Mutating a nanobody against Mth938 domain-containing protein

The target was Mth938 domain-containing protein from Bos taurus.

Target sequence: MSSPEIASLSWGQMKVQGSTKIYKDCKVWPGGSRDWDWRETGTEHSPGVQPADVEEVVEKGVQILVIGRGMSEALKVPPSTVEYLKKKGIDVRVLQTEQAVKEYNALATQGIRVGGVFHSTC

Starting nanobody, numbered sequentially along the chain: QWQLVESGGGLVQAGGSLRLSCTASGFTLDDYIIGWYRQTAGNEREWVAFINYNGYAGYADSVKGRFTISRDNAKNTVYLQMNSLKPEDTAVYYCAADHEDDPLELHWGQGTPVTVSS

Folding the sequences together gives this model.
Amino acid sequence: MSSPEIASLSWGQMKVQGSTKIYKDCKVWPGGSRDWDWRETGTEHSPGVQPADVEEVVEKGVQILVIGRGMSEALKVPPSTVEYLKKKGIDVRVLQTEQAVKEYNALATQGIRVGGVFHSTC
Amino acid sequence: QWQLVESGGGLVQAGGSLRLSCTASGFTLDDYIIGWYRQTAGNEREWVAFINYNGYAGYADSVKGRFTISRDNAKNTVYLQMNSLKPEDTAVYYCAADHEDDPLELHWGQGTPVTVSS
Repeated sequence: MSSPEIASLSWGQMKVQGSTKIYKDCKVWPGGSRDWDWRETGTEHSPGVQPADVEEVVEKGVQILVIGRGMSEALKVPPSTVEYLKKKGIDVRVLQTEQAVKEYNALATQGIRVGGVFHSTC
Repeated sequence: QWQLVESGGGLVQAGGSLRLSCTASGFTLDDYIIGWYRQTAGNEREWVAFINYNGYAGYADSVKGRFTISRDNAKNTVYLQMNSLKPEDTAVYYCAADHEDDPLELHWGQGTPVTVSS
């Protein structure tokens, strides 16, 4: 299964190729996407993205995981999450969400198994 | 009860200006990010602008240079100043807030209609 492209991004709204849903926050992996519901893990902007938030994407089998940390970069990504990904052998890219989407789509177009978690507000 | 209420819409001639207001009740905007959207009949809502709690703002390409978003926390209000209006700007304008307690959806106001006549 190939990584779906992110079809559009604007503040508070994301569309992913192959999905009819408009996401506020989303997880994307080779072959799929779904809502990134922070209530499932108890995530907040600080201390930020937890290993549990990315675990589902990791388990789908990815070479690179892109984290979009918000349009204003308000979502933190603590060292523990980066180390979790490194221990799994996954290259992590932490970027402002517009930049993250561009990087993600470039990788997906190259045929790389790229996944991501994206925060489309702050 | 949390509410966002838009106001300031109306009829204006092309080239004119309007200022829309988005006022919060039941909560303070100090810690919230507010976006403006617009919608024409039969189409999806189109993002227009956002402003974060420290005043950083972003704009859709279609409105850059013509629209300015600002916030006045003392009045619990976000403004959208719309200048050099075009008939293509005709829409119902909505404000929306990003609220941590509902991570799946933005919280929307009721909308305020704007008509730009040629």

All structures and binding effects described here were computed rather than measured, and may be in error.

Trial 1. The mutation I34M, in the nanobody's CDR1, was predicted to be probably harmful. Neither the branched isoleucine nor the more flexible methionine gave a dependable placement on the target, so no contacts could explain the difference. The starting sequence remained the working design.

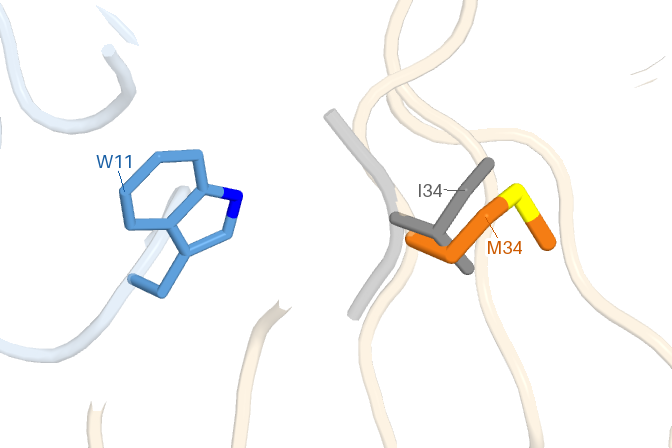
I34M is shown with target W11, with the old side chain in gray, the new one in orange and the target in blue. Each close-up shows one of several predicted models, with close polar atoms joined by dashes; the text counts only contacts that most of the models share.

Trial 2. With E100R and L104R together in CDR3, computed binding went down. The pair replaced an acidic and a hydrophobic side chain with positive charges, but the nanobody still had no well-defined position, and the cause of the decline was unclear. Both mutations were dropped.

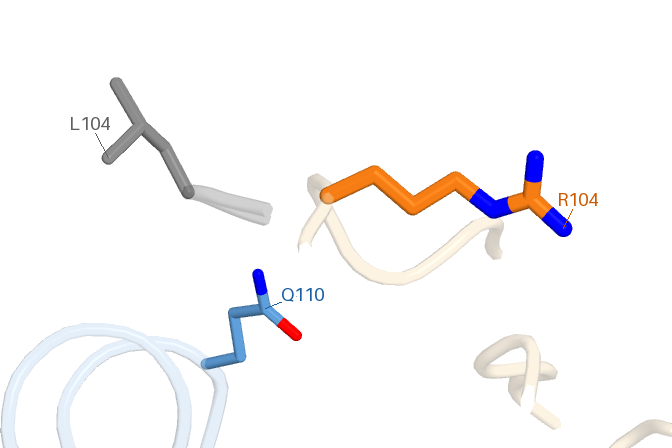
L104R is shown with target Q110, with the old binder laid onto the new pose.

Trial 3. I33D, in CDR1, greatly increased predicted affinity. The nanobody now took up a definite position, with D33 against C122, the last residue of the target chain. A short, acidic side chain apparently suited this spot better than a bulky hydrophobic one, although that contact alone did not explain so large a gain. I33D entered the working design.

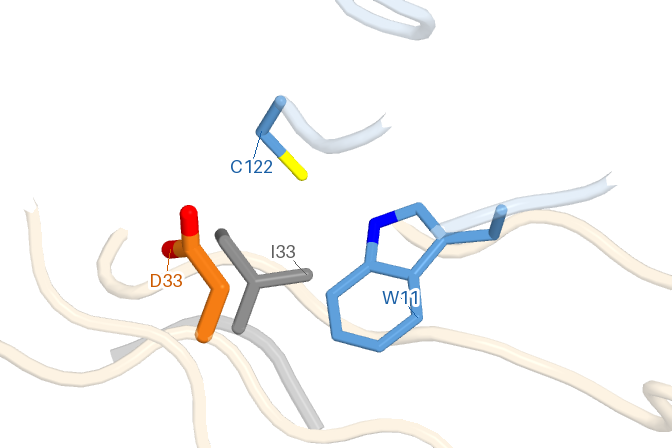
I33D is shown with target W11 and C122.

Trial 4. Combining D33L in CDR1 with P103Y in CDR3 was predicted to be very harmful. D33 had rested against target C122, while P103 had lain against target W38 and R39 and made a backbone hydrogen bond to target K24. Afterward the complex could no longer be modelled reliably. Either the return of a hydrophobic residue at 33 or the loss of proline's rigidity could have been responsible, and neither mutation was kept.

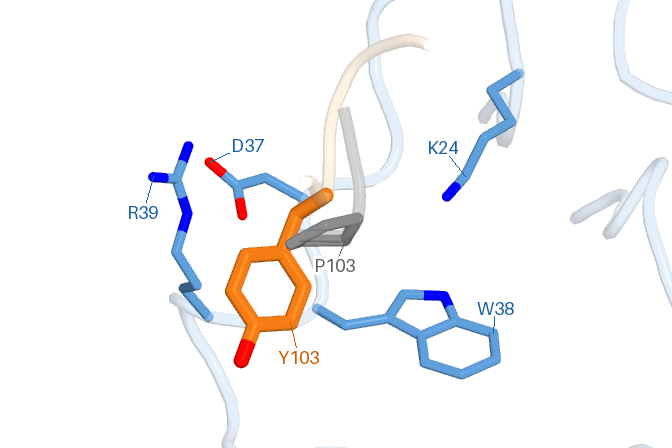
P103Y is shown with target K24, D37, W38 and R39.

Trial 5. D33M in CDR1 and L104W in CDR3 sent computed binding sharply down. The arrangement in which D33 met target C122 and L104 met target D35 and D37 gave way to an uncertain one. Isoleucine, leucine and methionine at 33 had now all accompanied poorly defined complexes, although the bulky tryptophan may also have contributed here. The working design was unchanged.

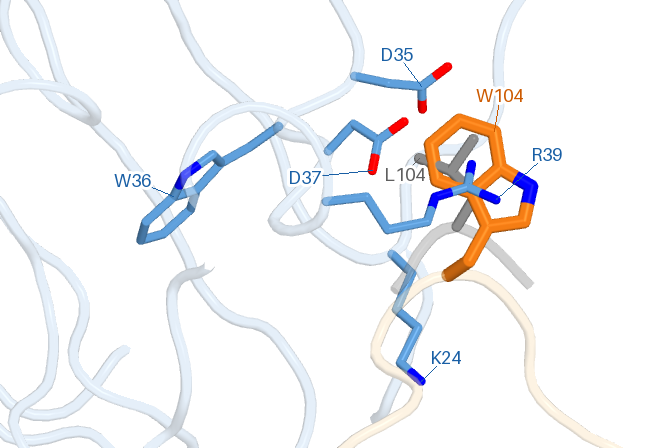
L104W is shown with target K24, D35, W36, D37 and R39.

Trial 6. The single CDR3 mutation D98L caused a large decrease in predicted affinity. D98 had sat among target W11, K24 and T121, forming a salt bridge with the lysine and a hydrogen bond with the threonine. Leucine has a similar branched shape but can make neither bond, which probably explained why the nanobody lost its defined placement. Aspartate was retained.

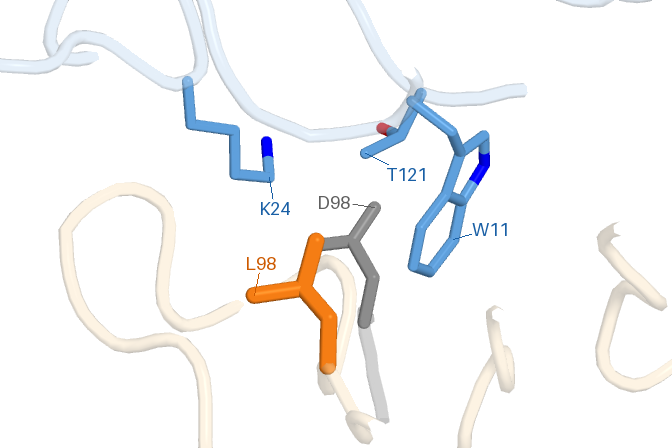
D98L is shown with target W11, K24 and T121.

Trial 7. F50V in CDR2, paired with D98E in CDR3, was predicted to be strongly harmful. F50 had touched target W11, M71 and C122, whereas the smaller valine reached only W11. E98 preserved the salt bridge to target K24 and the hydrogen bond to T121 but no longer lay against W11. Binder D33 and N52 also lost target C122. The missing ring, the longer acid or both may have shifted the fit, and the pair was discarded.

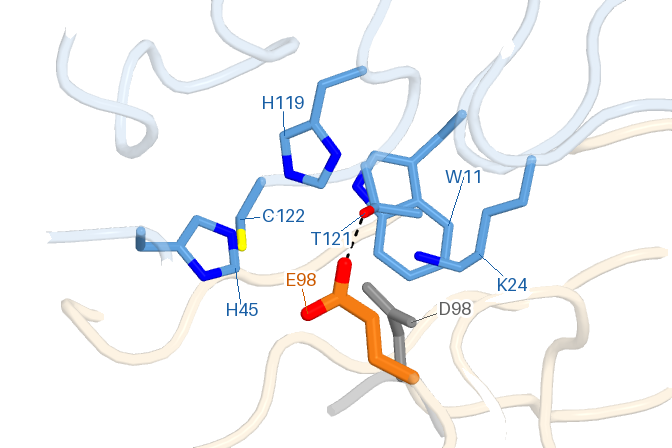
D98E is shown with target W11, K24, H45, H119, T121 and C122.

Trial 8. After L104H in CDR3, computed binding went down. Histidine stayed against target D35 and D37, as leucine had, and added a hydrogen bond to D37. Elsewhere, however, packing was lost between binder Y56 and target S72, binder D98 and target K24, and binder E100 and target W38. The new bond apparently did not repay the looser fit, so leucine stayed.

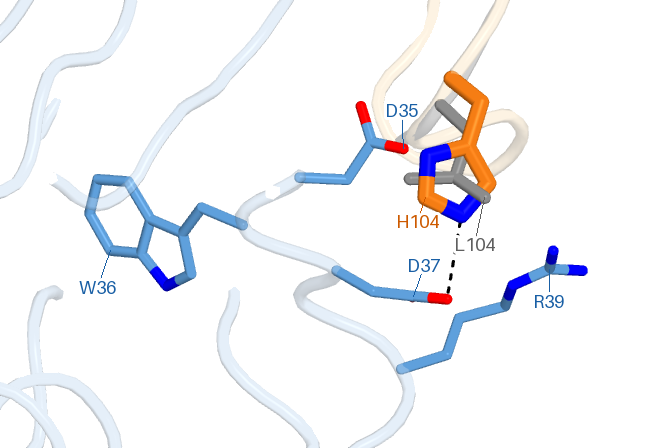
L104H is shown with target D35, W36, D37 and R39.

Trial 9. E100D, in CDR3, was predicted to be harmless, leaving computed binding about the same. The shorter acid kept its contact with target W38 and a hydrogen bond to H45, and withdrew from the like charge of target E44. It also gave up the bond to the H45 backbone, and binder P103 lost its backbone bond to target K24. Reduced repulsion may have balanced these losses. The working design kept E100.

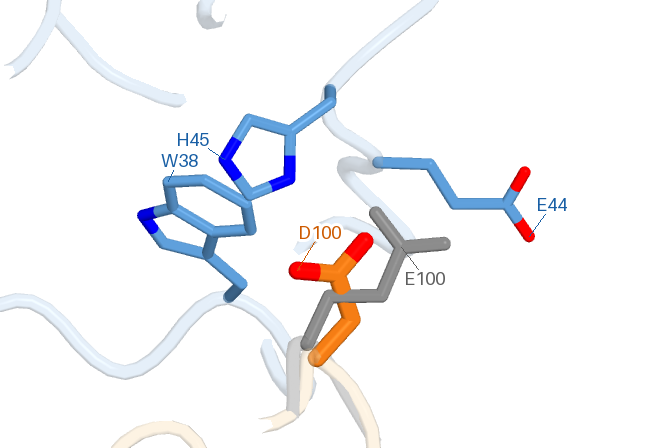
E100D is shown with target W38, E44 and H45.

Trial 10. L104Q, in CDR3, decreased predicted affinity steeply. Glutamine left leucine's place beside target D35 and D37 and hydrogen-bonded to target R39 instead. Binder D33, W47 and F50 lost contact with target C122, S10 and M71, respectively. As with histidine, a polar side chain seemed to gain a local partner at the expense of the wider interface, and it was not adopted.

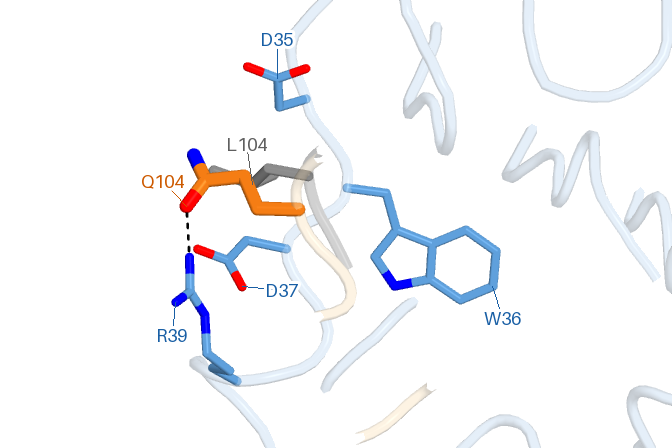
L104Q is shown with target D35, W36, D37 and R39.

Trial 11. The CDR3 mutation D98N was predicted to be harmful. Asparagine still fitted among target W11, K24 and T121 and hydrogen-bonded to the latter two, but the neutral amide could not form the salt bridge. The penalty was smaller than with leucine, suggesting that hydrogen bonding and negative charge each contributed at this position. D98 remained.

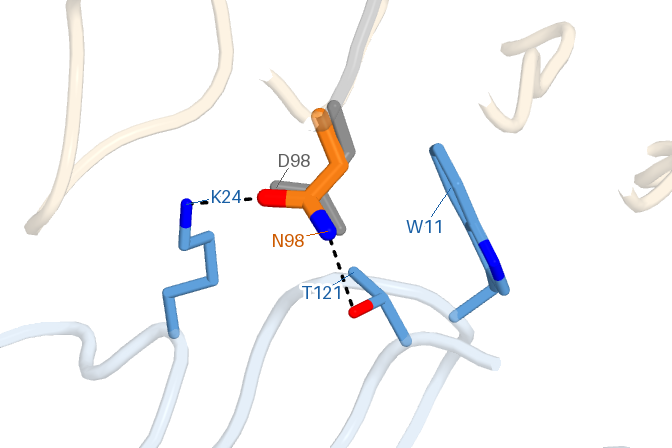
D98N is shown with target W11, K24 and T121.

Trial 12. With P103D in CDR3, computed binding fell. The residue's backbone hydrogen bond to target K24 survived, but proline's contacts with target W38 and R39 disappeared, as did the backbone bond from binder D102 to K24. Binder D101 also came near the like charge of target E44. Proline probably supplied both a nonpolar surface and a useful loop shape, and it was kept.

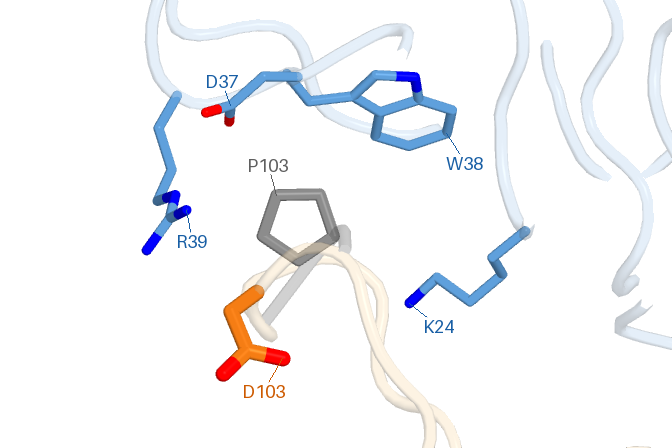
P103D is shown with target K24, D37, W38 and R39.

Trial 13. N52D and Y56F, both in CDR2, were together predicted to be helpful. D52 maintained asparagine's contact with target C122 and added a hydrogen bond to target S72, a natural partner for a carboxylate. F56 lay against S72 as tyrosine had, so that contact did not require the ring's hydroxyl. The new bond was a plausible source of the gain, but the mutations were not tested separately. Both joined I33D in the working design.

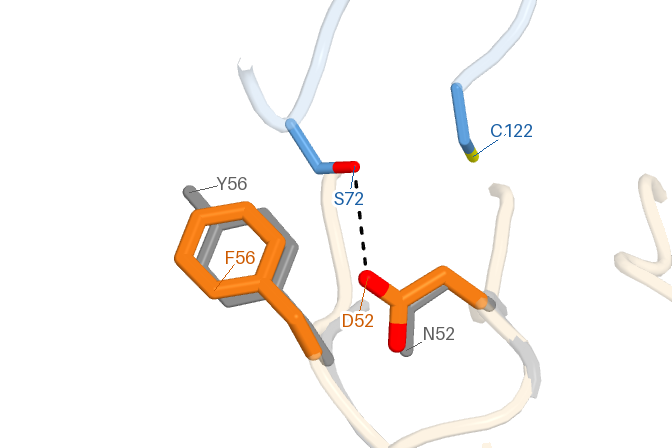
N52D and Y56F are shown with target S72 and C122.

Trial 14. Introducing P103W and E105W into CDR3 greatly decreased predicted affinity. W103 kept proline's contacts with target K24, W38 and R39, while W105, like the glutamate before it, only grazed the target. Binder F50, F56 and D98 meanwhile lost their packing against target M71, S72 and K24, respectively. The large rings appeared to add little locally while disturbing the fit elsewhere, and both were rejected.

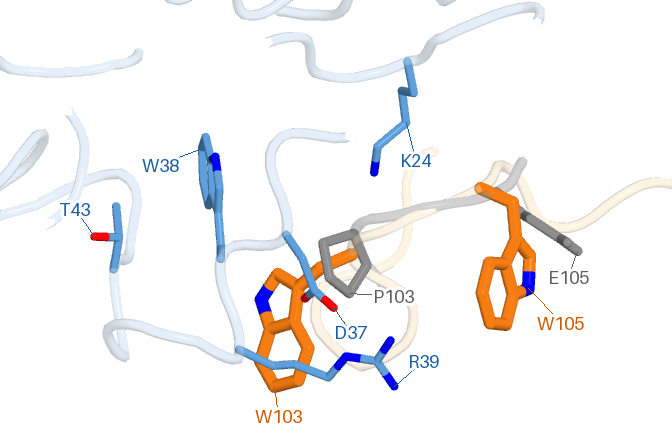
P103W and E105W are shown with target K24, D37, W38, R39 and T43.

Trial 15. With L29D and I34M in CDR1, computed binding went up slightly. Position 29 made no lasting target contact in either form, and position 34 only brushed target W11, so direct contacts did not explain the gain. The effect may have been indirect: binder Y37 gained a hydrogen bond to target S10 and binder L106 met target G12, although Y37 and E100 lost some packing. I34M alone had seemed unfavorable in trial 1, but in a different background, so neither mutation could be credited. Both were carried forward.

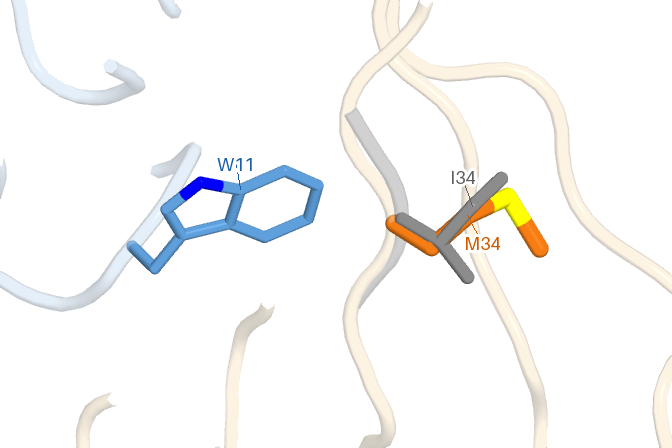
I34M is shown with target W11.

Trial 16. D98L and L104R, both in CDR3, were predicted to be severely harmful. L98 occupied aspartate's place among target W11, K24 and T121 without its salt bridge or hydrogen bond. R104 did not pair with the acidic target residues D35 and D37, but left them and made only glancing contact with target K24. Binder E100 also changed hydrogen-bond partners, suggesting a rearranged loop. Neither mutation was kept.

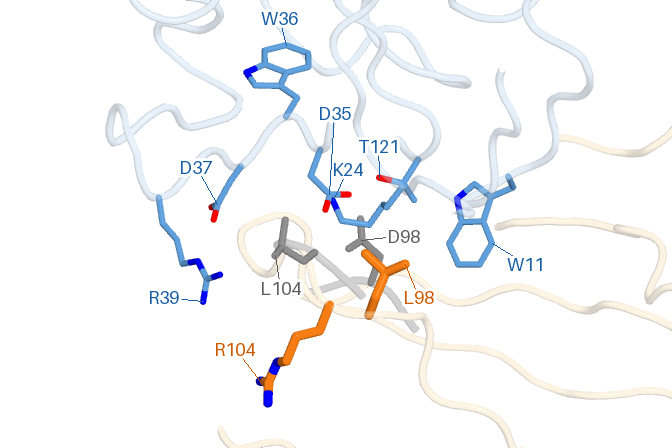
D98L and L104R are shown with target W11, K24, D35, W36, D37, R39 and T121.

The best design overall carried L29D, I33D, I34M, N52D and Y56F. Its interface was modelled with confidence, and its predicted binding was far better than that of the starting nanobody.

Final sequence: QWQLVESGGGLVQAGGSLRLSCTASGFTDDDYDMGWYRQTAGNEREWVAFIDYNGFAGYADSVKGRFTISRDNAKNTVYLQMNSLKPEDTAVYYCAADHEDDPLELHWGQGTPVTVSS

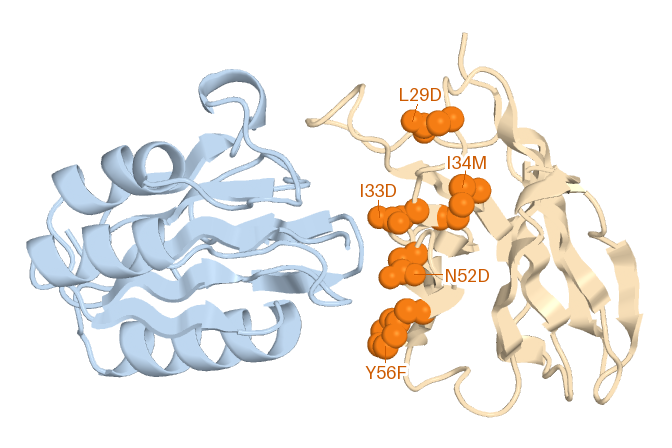
The whole final complex is shown with the target in pale blue, the binder in pale orange and the side chains that differ from the start as orange spheres.

Against this target, the predictions favored short acidic side chains at particular binder positions. Aspartate at 33, beside target C122, gave the only large gain. Aspartate at 98 bonded to target K24 and T121, and even asparagine was a poorer substitute. Near target S72, the predictions preferred D52 and F56 as a pair, while position 100, beside target H45, accepted either acid.

Around these residues, the favored design kept aromatic and nonpolar contacts. Binder F50 spanned target W11, M71, S72 and C122, and binder W47 and L106 also lay against W11. From the framework, Y37 hydrogen-bonded to target S10, and the binder's own E44 formed a salt bridge with target K15. In CDR3, proline was preferred at 103, against target R39, and leucine at 104, despite its acidic target neighbors D35 and D37. The predictions argued against hydrophobic residues at 33, loss of the charge at 98, and polar replacements at 103 or 104, even those that made a new hydrogen bond. Shrinking F50 and adding large aromatic rings at 103 to 105 were also disfavored, though these were tried only in paired mutations.